A nanobody against a glutaredoxin domain from Ranunculales

The target was a glutaredoxin domain-containing protein from the plant order Ranunculales, possibly a single domain of the full protein. The binder was a 126-residue nanobody (VHH). Both chains are numbered sequentially, without an antibody numbering scheme.

Target sequence: MKCPPGGENSVVIYTTTLRGIRKTFEECNVVRSVIESHDIRVIERDISMDSGYREELRLLMGKKEVRLPLVFVKGRLIGGSDEVVKLEEEGKLDTLFVDIPNSVALFAVNQHNLILLTF

Starting nanobody: QVQLVESGGGPVEAGGSLRLSCAASGRDFSDSNLAWFRQAPGKEREFLSVLSWLLDDTSIADSVKGRFTMSRDPAKITVYLQMNGLKPEDTAVYYCAAIRNYLSRSSVDPDDVDDWGQGTQVTVSS

Here is the predicted structure of the unmutated complex.
């Protein structure tokens, strides 16, 4: 199993925004909310918006069943919403997130300006 | 080179107990899962338990829940399988396994195993 491209030092979340599968949509929202609360570098890949992400995920998962959301931490598959929520309830997510950089600073938006903050 | 060395197998009477050990070496296992499988004659390898080293968290297969427990020695890269209430149908070769690229906490597919031990025989007499 290979690491999500560019995900060696981050959390990568594969999601969908398609509302036709209500449970999946709600679970993606839960995972996003939980992970984002930790102020770490997160890369979200919405497979409904880019067929490349769907193919990428298929290659990563191989023969395993693909049910979204799916979360990778520093290239390691954690699982979906049930696994993330359980880890959060147990207080173990911070252990998994050790050495992941804080979130990329929000681009400061002042009307029509964009300020890139790099660290 | 990676080494997983199982020990503690042998003959045991039905109803008895055994404790298996697996010593891991040859790479950093701190971000790995370590697992126990078994293979009875003529059968496929059966998942028994998995421990996430990083989280110190275990999962055990329903078929042996209540009888088998998995643990580790935090001072070294060693995991244990405590087997109680042994039955003749527990007779098998028991394997230690390491998974470096998959942090599942519920079960392990044998196809995801990166490193296998050579196994230790457990024989349960009736």
């Amino acid at each position: 199993m290979k690491c999500p491209p560019g995900g060696e030092n981050s959390v990568v979340i594969y999601t969908t925004t398609l509302r036709g599968i209500r449970k999946t949509f709600e679970e993606c929202n839960v995972v996003r909310s939980v992970i984002e609360s930790h102020d770490i570098r997160v890369i979200e890949r919405d497979i409904s918006m880019d067929s490349g992400y769907r193919e990428e995920l298929r290659l990563l998962m191989g023969k395993k069943e693909v049910r979204l959301p799916l979360v990778f931490v520093k290239g390691r598959l954690i699982g979906g919403s049930d696994e993330v929520v359980k880890l959060e309830e147990e207080g173990k997510l911070d252990t998994l997130f050790v050495d992941i950089p804080n979130s990329v600073a929000l681009f400061a938006v002042n009307q029509h300006n964009l300020i890139l903050l790099t660290f | 080179q990676v080494q997983l060395v199982e020990s503690g197998g042998g003959p045991v009477e039905a109803g008895g107990s055994l404790r298996l050990s697996c010593a891991a070496s040859g790479r950093d296992f701190s971000d790995s899962n370590l697992a126990w499988f078994r293979q009875a004659p003529g059968k496929e390898r059966e998942f028994l338990s998995v421990l996430s080293w990083l989280l110190d968290d275990t999962s055990i297969a329903d078929s042996v829940k209540g009888r088998f427990t998995m643990s580790r020695d935090p001072a070294k890269i060693t995991v244990y399988l405590q087997m109680n209430g042994l039955k003749p149908e527990d007779t098998a070769v028991y394997y230690c396994a390491a998974i470096r690229n998959y942090l599942s906490r519920s079960s392990v597919d044998p196809d995801d195993v990166d490193d296998w031990g050579q196994g230790t025989q457990v024989t349960v007499s009736s």

The site on the target comprised a strand (Arg76, Leu77, Ile78), a helical surface (Lys86, Leu87, Glu90, Lys92, Thr95, Leu96) and loop residues including Lys64 and Lys74. It thus mixed hydrophobic side chains with mostly positive charges. All structures and effects on binding described here were computed, not measured. Every mutation was made in the nanobody, and each candidate was compared with the parent sequence, meaning the best design up to that point.

1. Arg105Glu and Asp112Arg, both in CDR3, were together predicted to be deleterious. In the parent sequence, Arg105 lay against target Leu87 and formed a salt bridge with Glu90, despite the nearby Lys86 and Lys92, while Asp112 paired with target Lys64. The candidate could not be placed reliably on the target. Each charge reversal would turn an attractive pair into a repulsive one, so either could have been responsible.

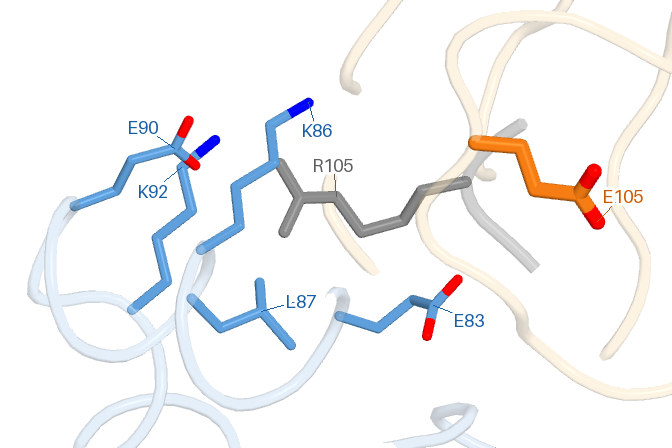
Arg105Glu near target Glu83, Lys86, Leu87, Glu90 and Lys92, with the old side chain in gray, the new one in orange and target residues in blue. Dashes in these pictures mark polar contacts in a single prediction; only those that persist from model to model count as bonds in the text.

2. Asp57Pro in CDR2 reduced predicted binding. The aspartate had formed a salt bridge with target Lys92, although it also lay near the like-charged Glu90. With proline, no dependable binding mode emerged. Proline has no charge and restricts the backbone, so the cost may have come from the lost ion pair, an altered loop or both.

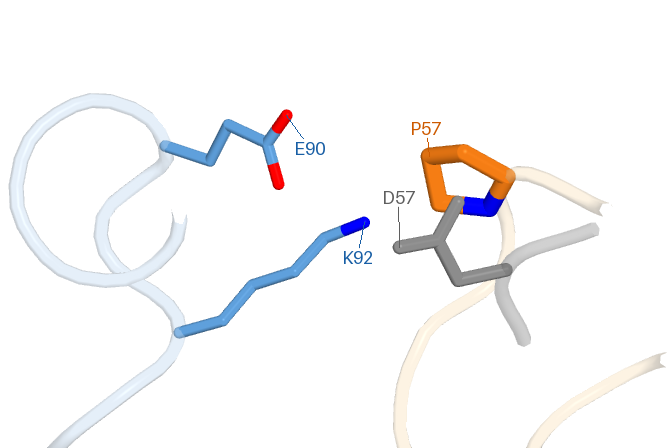
Asp57Pro, overlaid on the parent pose, with target Glu90 and Lys92.

3. The candidate carrying Asp31Leu in CDR1 and Asn101Arg in CDR3 was less likely to bind, by the model. Asp31 had made a backbone hydrogen bond to target Arg76, and Asn101 had only grazed Gly75, Arg76 and Leu77. The candidate's position on the target was uncertain. Removing an acid and adding a base both made the binder more positive beside Arg76, a plausible source of the penalty.

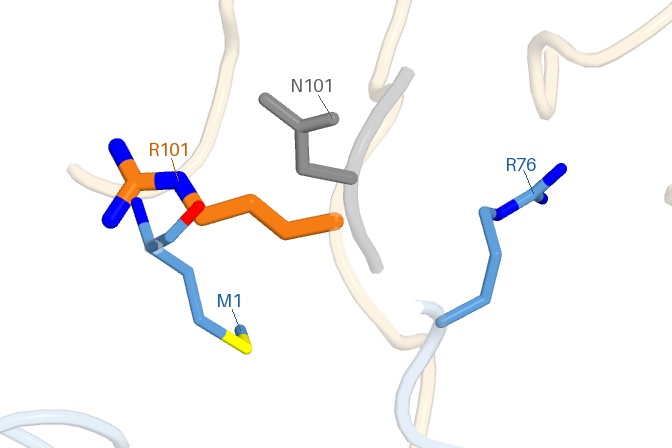
Asn101Arg, overlaid on the parent pose, with target Met1 and Arg76.

4. Arg100Gln with Leu103Gln, in CDR3, was predicted to destabilize the complex. Arg100 had made only marginal contact with target Arg76. Leu103, in contrast, had packed against Arg76 and Ile78 while its main chain hydrogen-bonded to that of Leu77. No convincing complex was obtained. A polar amide would suit this hydrophobic contact poorly, making Leu103Gln the likelier cause, though it was not tested alone.

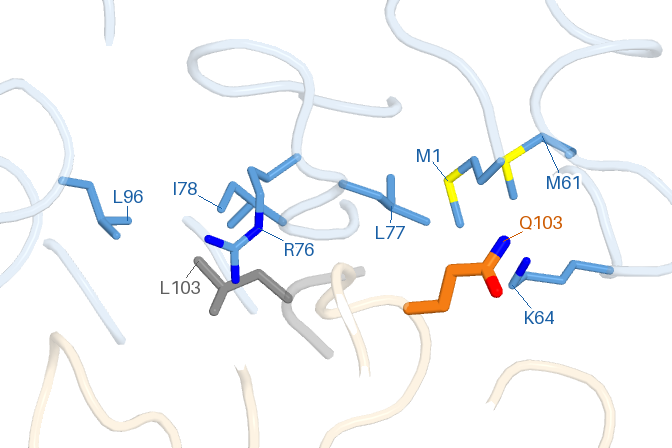
Leu103Gln, overlaid on the parent pose, among target Met1, Met61, Lys64, Arg76, Leu77, Ile78 and Leu96.

5. Asp31Glu in CDR1 was expected to enhance affinity. The backbone hydrogen bond to target Arg76 was present before and after, so the contacts offered no direct explanation. The extra methylene may have carried the negative charge closer to the basic Lys74 and Arg76. This candidate became the parent sequence.

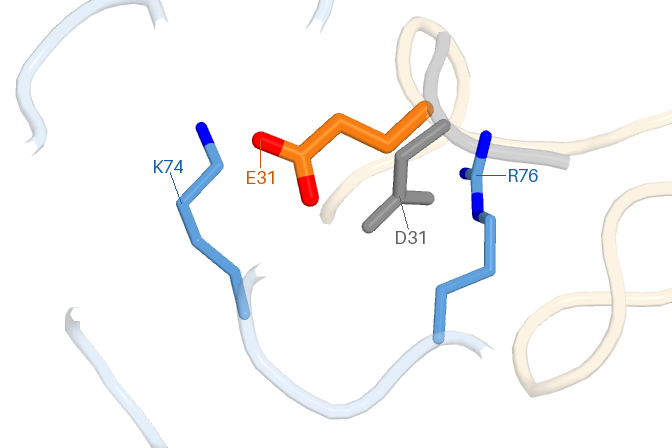
Asp31Glu beside target Lys74 and Arg76.

6. With Leu55Ile in CDR2 and Asp114Glu in CDR3, predicted binding was reduced. Isoleucine met the same target residues as leucine (Lys92, Thr95 and Leu96), and position 114 had no persistent contact in either form. Elsewhere, packing was lost between binder Asn101 and target Lys2, Leu103 and Arg76, and Arg105 and Leu87, and Arg105 came near the like-charged Lys86. These conservative mutations apparently unsettled CDR3, but their effects could not be separated.

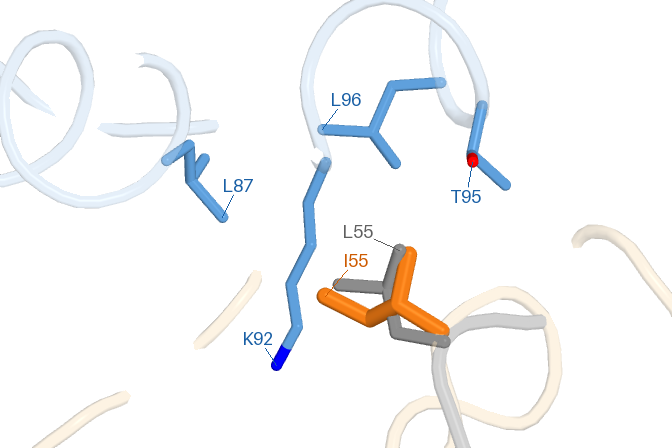
Leu55Ile with target Leu87, Lys92, Thr95 and Leu96.

7. Asp57Glu in CDR2, combined with Tyr102Val in CDR3, was predicted to be strongly deleterious. In the parent sequence, Asp57 paired with target Lys92 and Tyr102 rested against Lys64 and Leu77. The candidate lacked a well-defined pose. A longer acid might have fitted poorly between Lys92 and the repulsive Glu90, and valine offered less packing surface than tyrosine, but this candidate could not distinguish the two explanations.

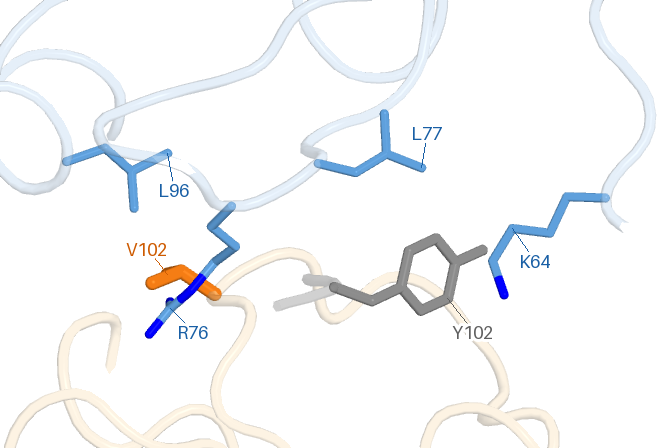
Tyr102Val, overlaid on the parent pose, with target Lys64, Arg76, Leu77 and Leu96.

8. Arg100Tyr in CDR3 left predicted binding essentially unchanged. Arg100 made a backbone hydrogen bond to target Arg76 in this parent, whereas tyrosine had no lasting contact, and the nanobody shifted. Binder Leu55 gained packing against target Leu87, and both Leu55 and Asp56 gained backbone hydrogen bonds to Lys92. Meanwhile, Glu31 lost its bond to Arg76, and Leu54 left Thr95 and Leu96. Gains and losses seemed to cancel, and the mutation was not adopted.

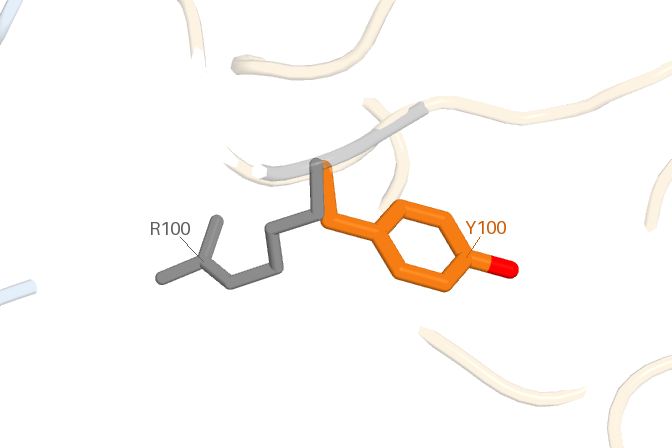
Arg100Tyr, with the parent binder overlaid on the new pose and no target residue near enough to be drawn.

9. Ser107Ala in CDR3 was expected to reduce affinity. The serine had no regular contact with the target, yet the alanine candidate could not be positioned with confidence. The contacts did not explain this, although the hydroxyl may have helped to hold the loop in shape.

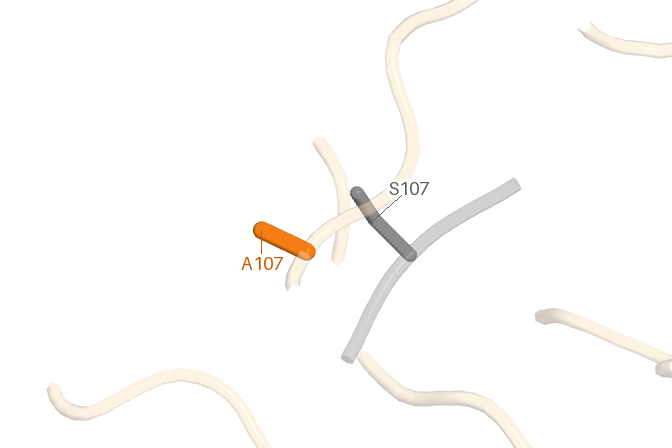
Ser107Ala, with no target residue near enough to be drawn.

10. Asn33Asp in CDR1 and Tyr102Val in CDR3 together improved predicted binding greatly. Asn33 had made no stable contact, but aspartate formed a salt bridge with target Arg76, and binder Ile99 gained a backbone hydrogen bond to the same arginine. Val102 only brushed Lys64, Arg76 and Leu77, giving up the tyrosine's packing. The new ion pair was an appealing explanation, though neither mutation was tested alone. Valine was evidently acceptable here, which cast suspicion on Asp57Glu in candidate 7. Both mutations entered the parent sequence.

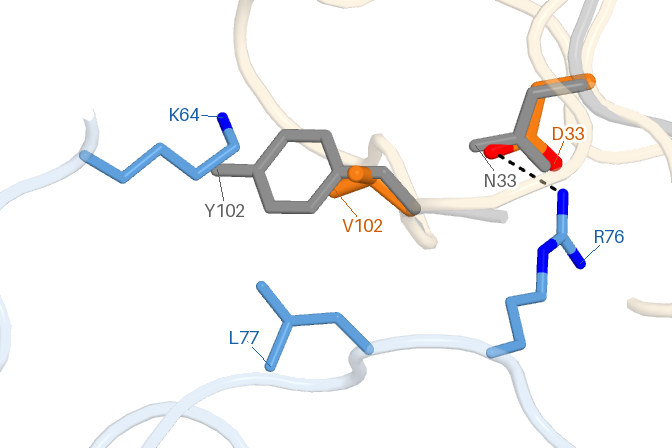
Tyr102Val and Asn33Asp with target Lys64, Arg76 and Leu77.

11. Ser32Phe in CDR1 and Arg105Gly in CDR3 made the nanobody far less likely to bind, by the model. Ser32 had been at the fringe of target Arg76, while Arg105 had engaged Leu87 and Glu90. No reliable pose was found. Glycine could supply neither the packing nor the salt bridge, and a phenyl ring between Glu31 and Asp33 may also have crowded the contact with Arg76.

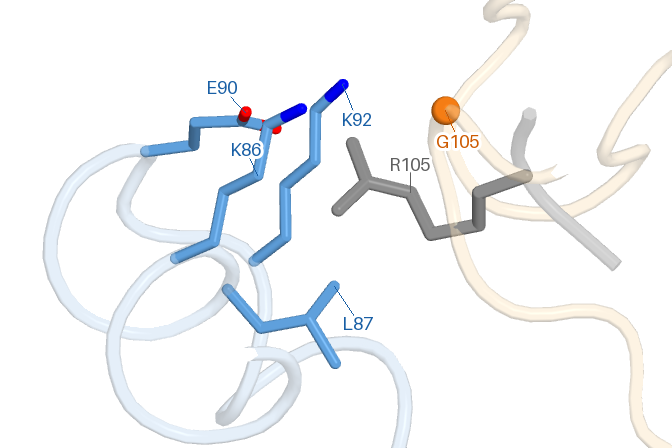
Arg105Gly, overlaid on the parent pose, with target Lys86, Leu87, Glu90 and Lys92.

12. Leu55Trp in CDR2 with Asn101Asp in CDR3 was predicted to destabilize the complex severely. Leu55 had fitted against target Lys92, Thr95 and Leu96, and Asn101 now shared a main-chain hydrogen bond with Leu77. The candidate's binding mode was unresolved. The indole may have been too large for the helical surface, or a charge may have been unwelcome at the strand edge.

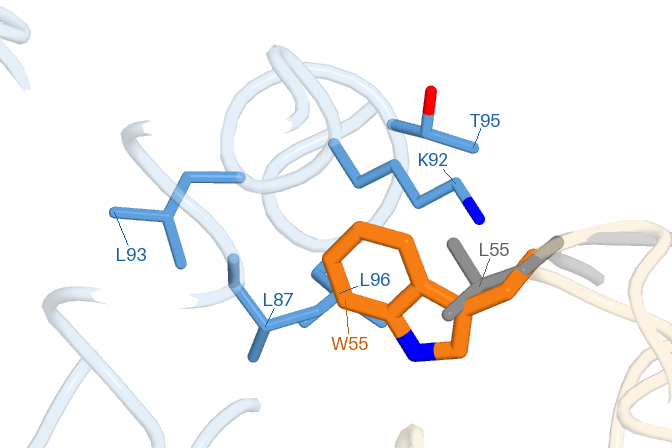
Leu55Trp, overlaid on the parent pose, with target Leu87, Lys92, Leu93, Thr95 and Leu96.

13. Arg100Tyr, applied to the parent sequence that now contained Asp33 and Val102, was predicted to be beneficial. Tyrosine made only slight contact with target Arg76, and the backbone hydrogen bonds from binder positions 99 and 100 to that residue disappeared, so the contacts did not account for the gain. Removing a positive charge near Arg76 may have helped. If so, the benefit depended on context, since the same mutation had been neutral in candidate 8. This time it was carried forward.

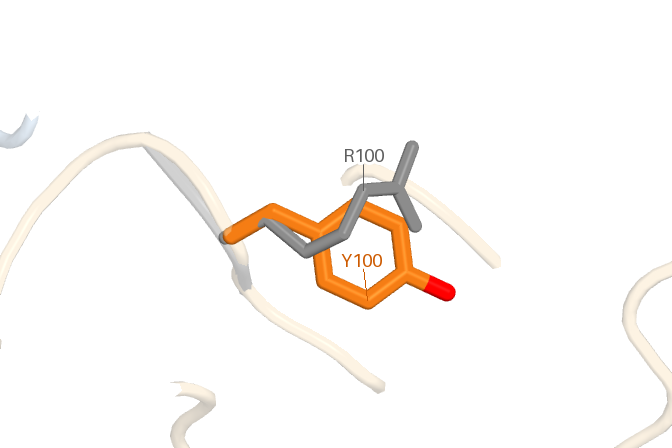
Arg100Tyr, with no target residue near enough to be drawn.

14. Arg105Tyr in CDR3 lowered predicted affinity. Tyrosine packed against target Lys86, Leu87, Glu90 and Lys92 and hydrogen-bonded to Glu90 and Lys92, while binder Leu103 traded packing on Arg76 for packing on Leu87. The salt bridge to Glu90, however, was gone. Broader neutral contact apparently could not replace that ion pair, which the glutamate and glycine candidates had also given up.

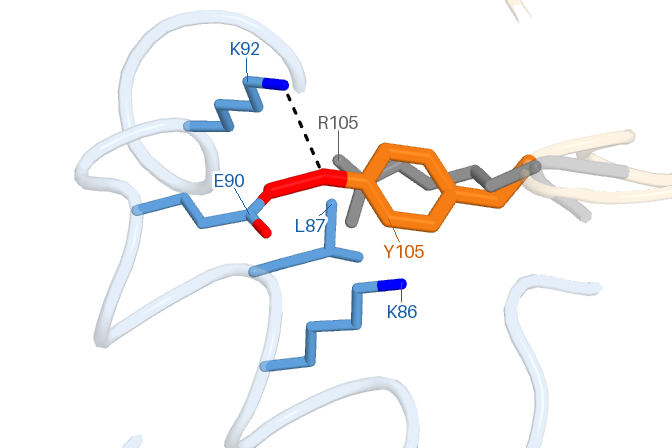
Arg105Tyr with target Lys86, Leu87, Glu90 and Lys92.

15. Glu31Asp and Tyr100Arg, which restored the starting residues at both positions, were together predicted to be deleterious. In this parent, Glu31 formed a salt bridge with target Lys74 as well as its backbone hydrogen bond to Arg76. The shorter aspartate kept only the hydrogen bond. Arg100 regained its own backbone bond to Arg76 but reintroduced a positive charge. The result agreed with candidates 5 and 13, and the parent sequence was retained.

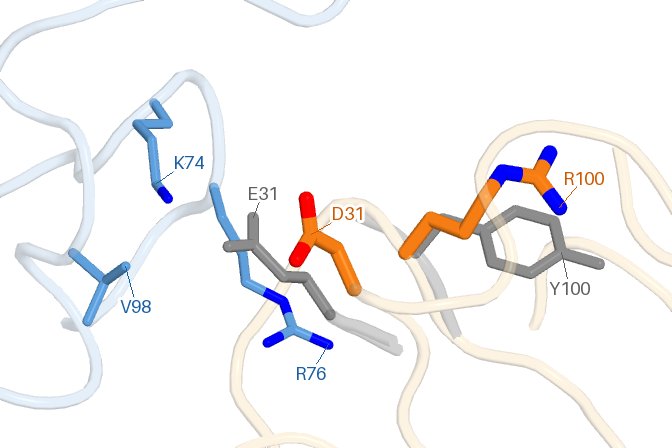
Glu31Asp and Tyr100Arg with target Lys74, Arg76 and Val98.

The best design was candidate 13, which carried Asp31Glu, Asn33Asp, Arg100Tyr and Tyr102Val. Its predicted binding was much improved over that of the starting nanobody, and its interface was modelled with confidence.

Final nanobody: QVQLVESGGGPVEAGGSLRLSCAASGRDFSESDLAWFRQAPGKEREFLSVLSWLLDDTSIADSVKGRFTMSRDPAKITVYLQMNGLKPEDTAVYYCAAIYNVLSRSSVDPDDVDDWGQGTQVTVSS

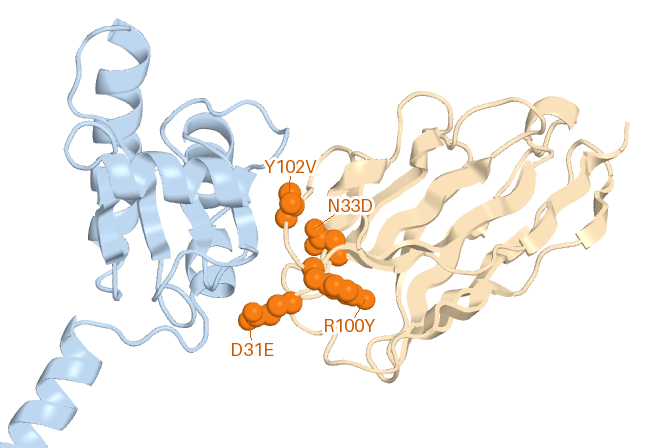
The final complex, with the target in pale blue, the nanobody in pale orange and side chains that differ from the start as orange spheres.

The predictions favored a binder that met the target's charges at the right reach. In CDR1, this meant glutamate at position 31 for target Lys74 and aspartate at 33 for Arg76. Elsewhere, binder Asp57 paired with Lys92, Asp112 with Lys64, and Arg105 with Glu90. Medium-sized aliphatic side chains supplied the main packing: binder Leu54 and Leu55 against target Thr95 and Leu96, and Leu103 against Arg76, Ile78 and Leu96. Asn101 and Leu103 also bonded to the main chain of target Leu77. Tyr100 and Val102 belonged to the favored combination despite having little direct contact.

Among single mutations, the predictions disfavored proline at 57, tyrosine at 105 and alanine at 107. Paired mutations argued, less conclusively, against reversing salt-bridging charges, lengthening Asp57, adding bulk at 32, reshaping Leu55, charging position 101 or making position 103 polar. Throughout, complementary charge and a preserved loop fit appeared to count for more than additional contacts.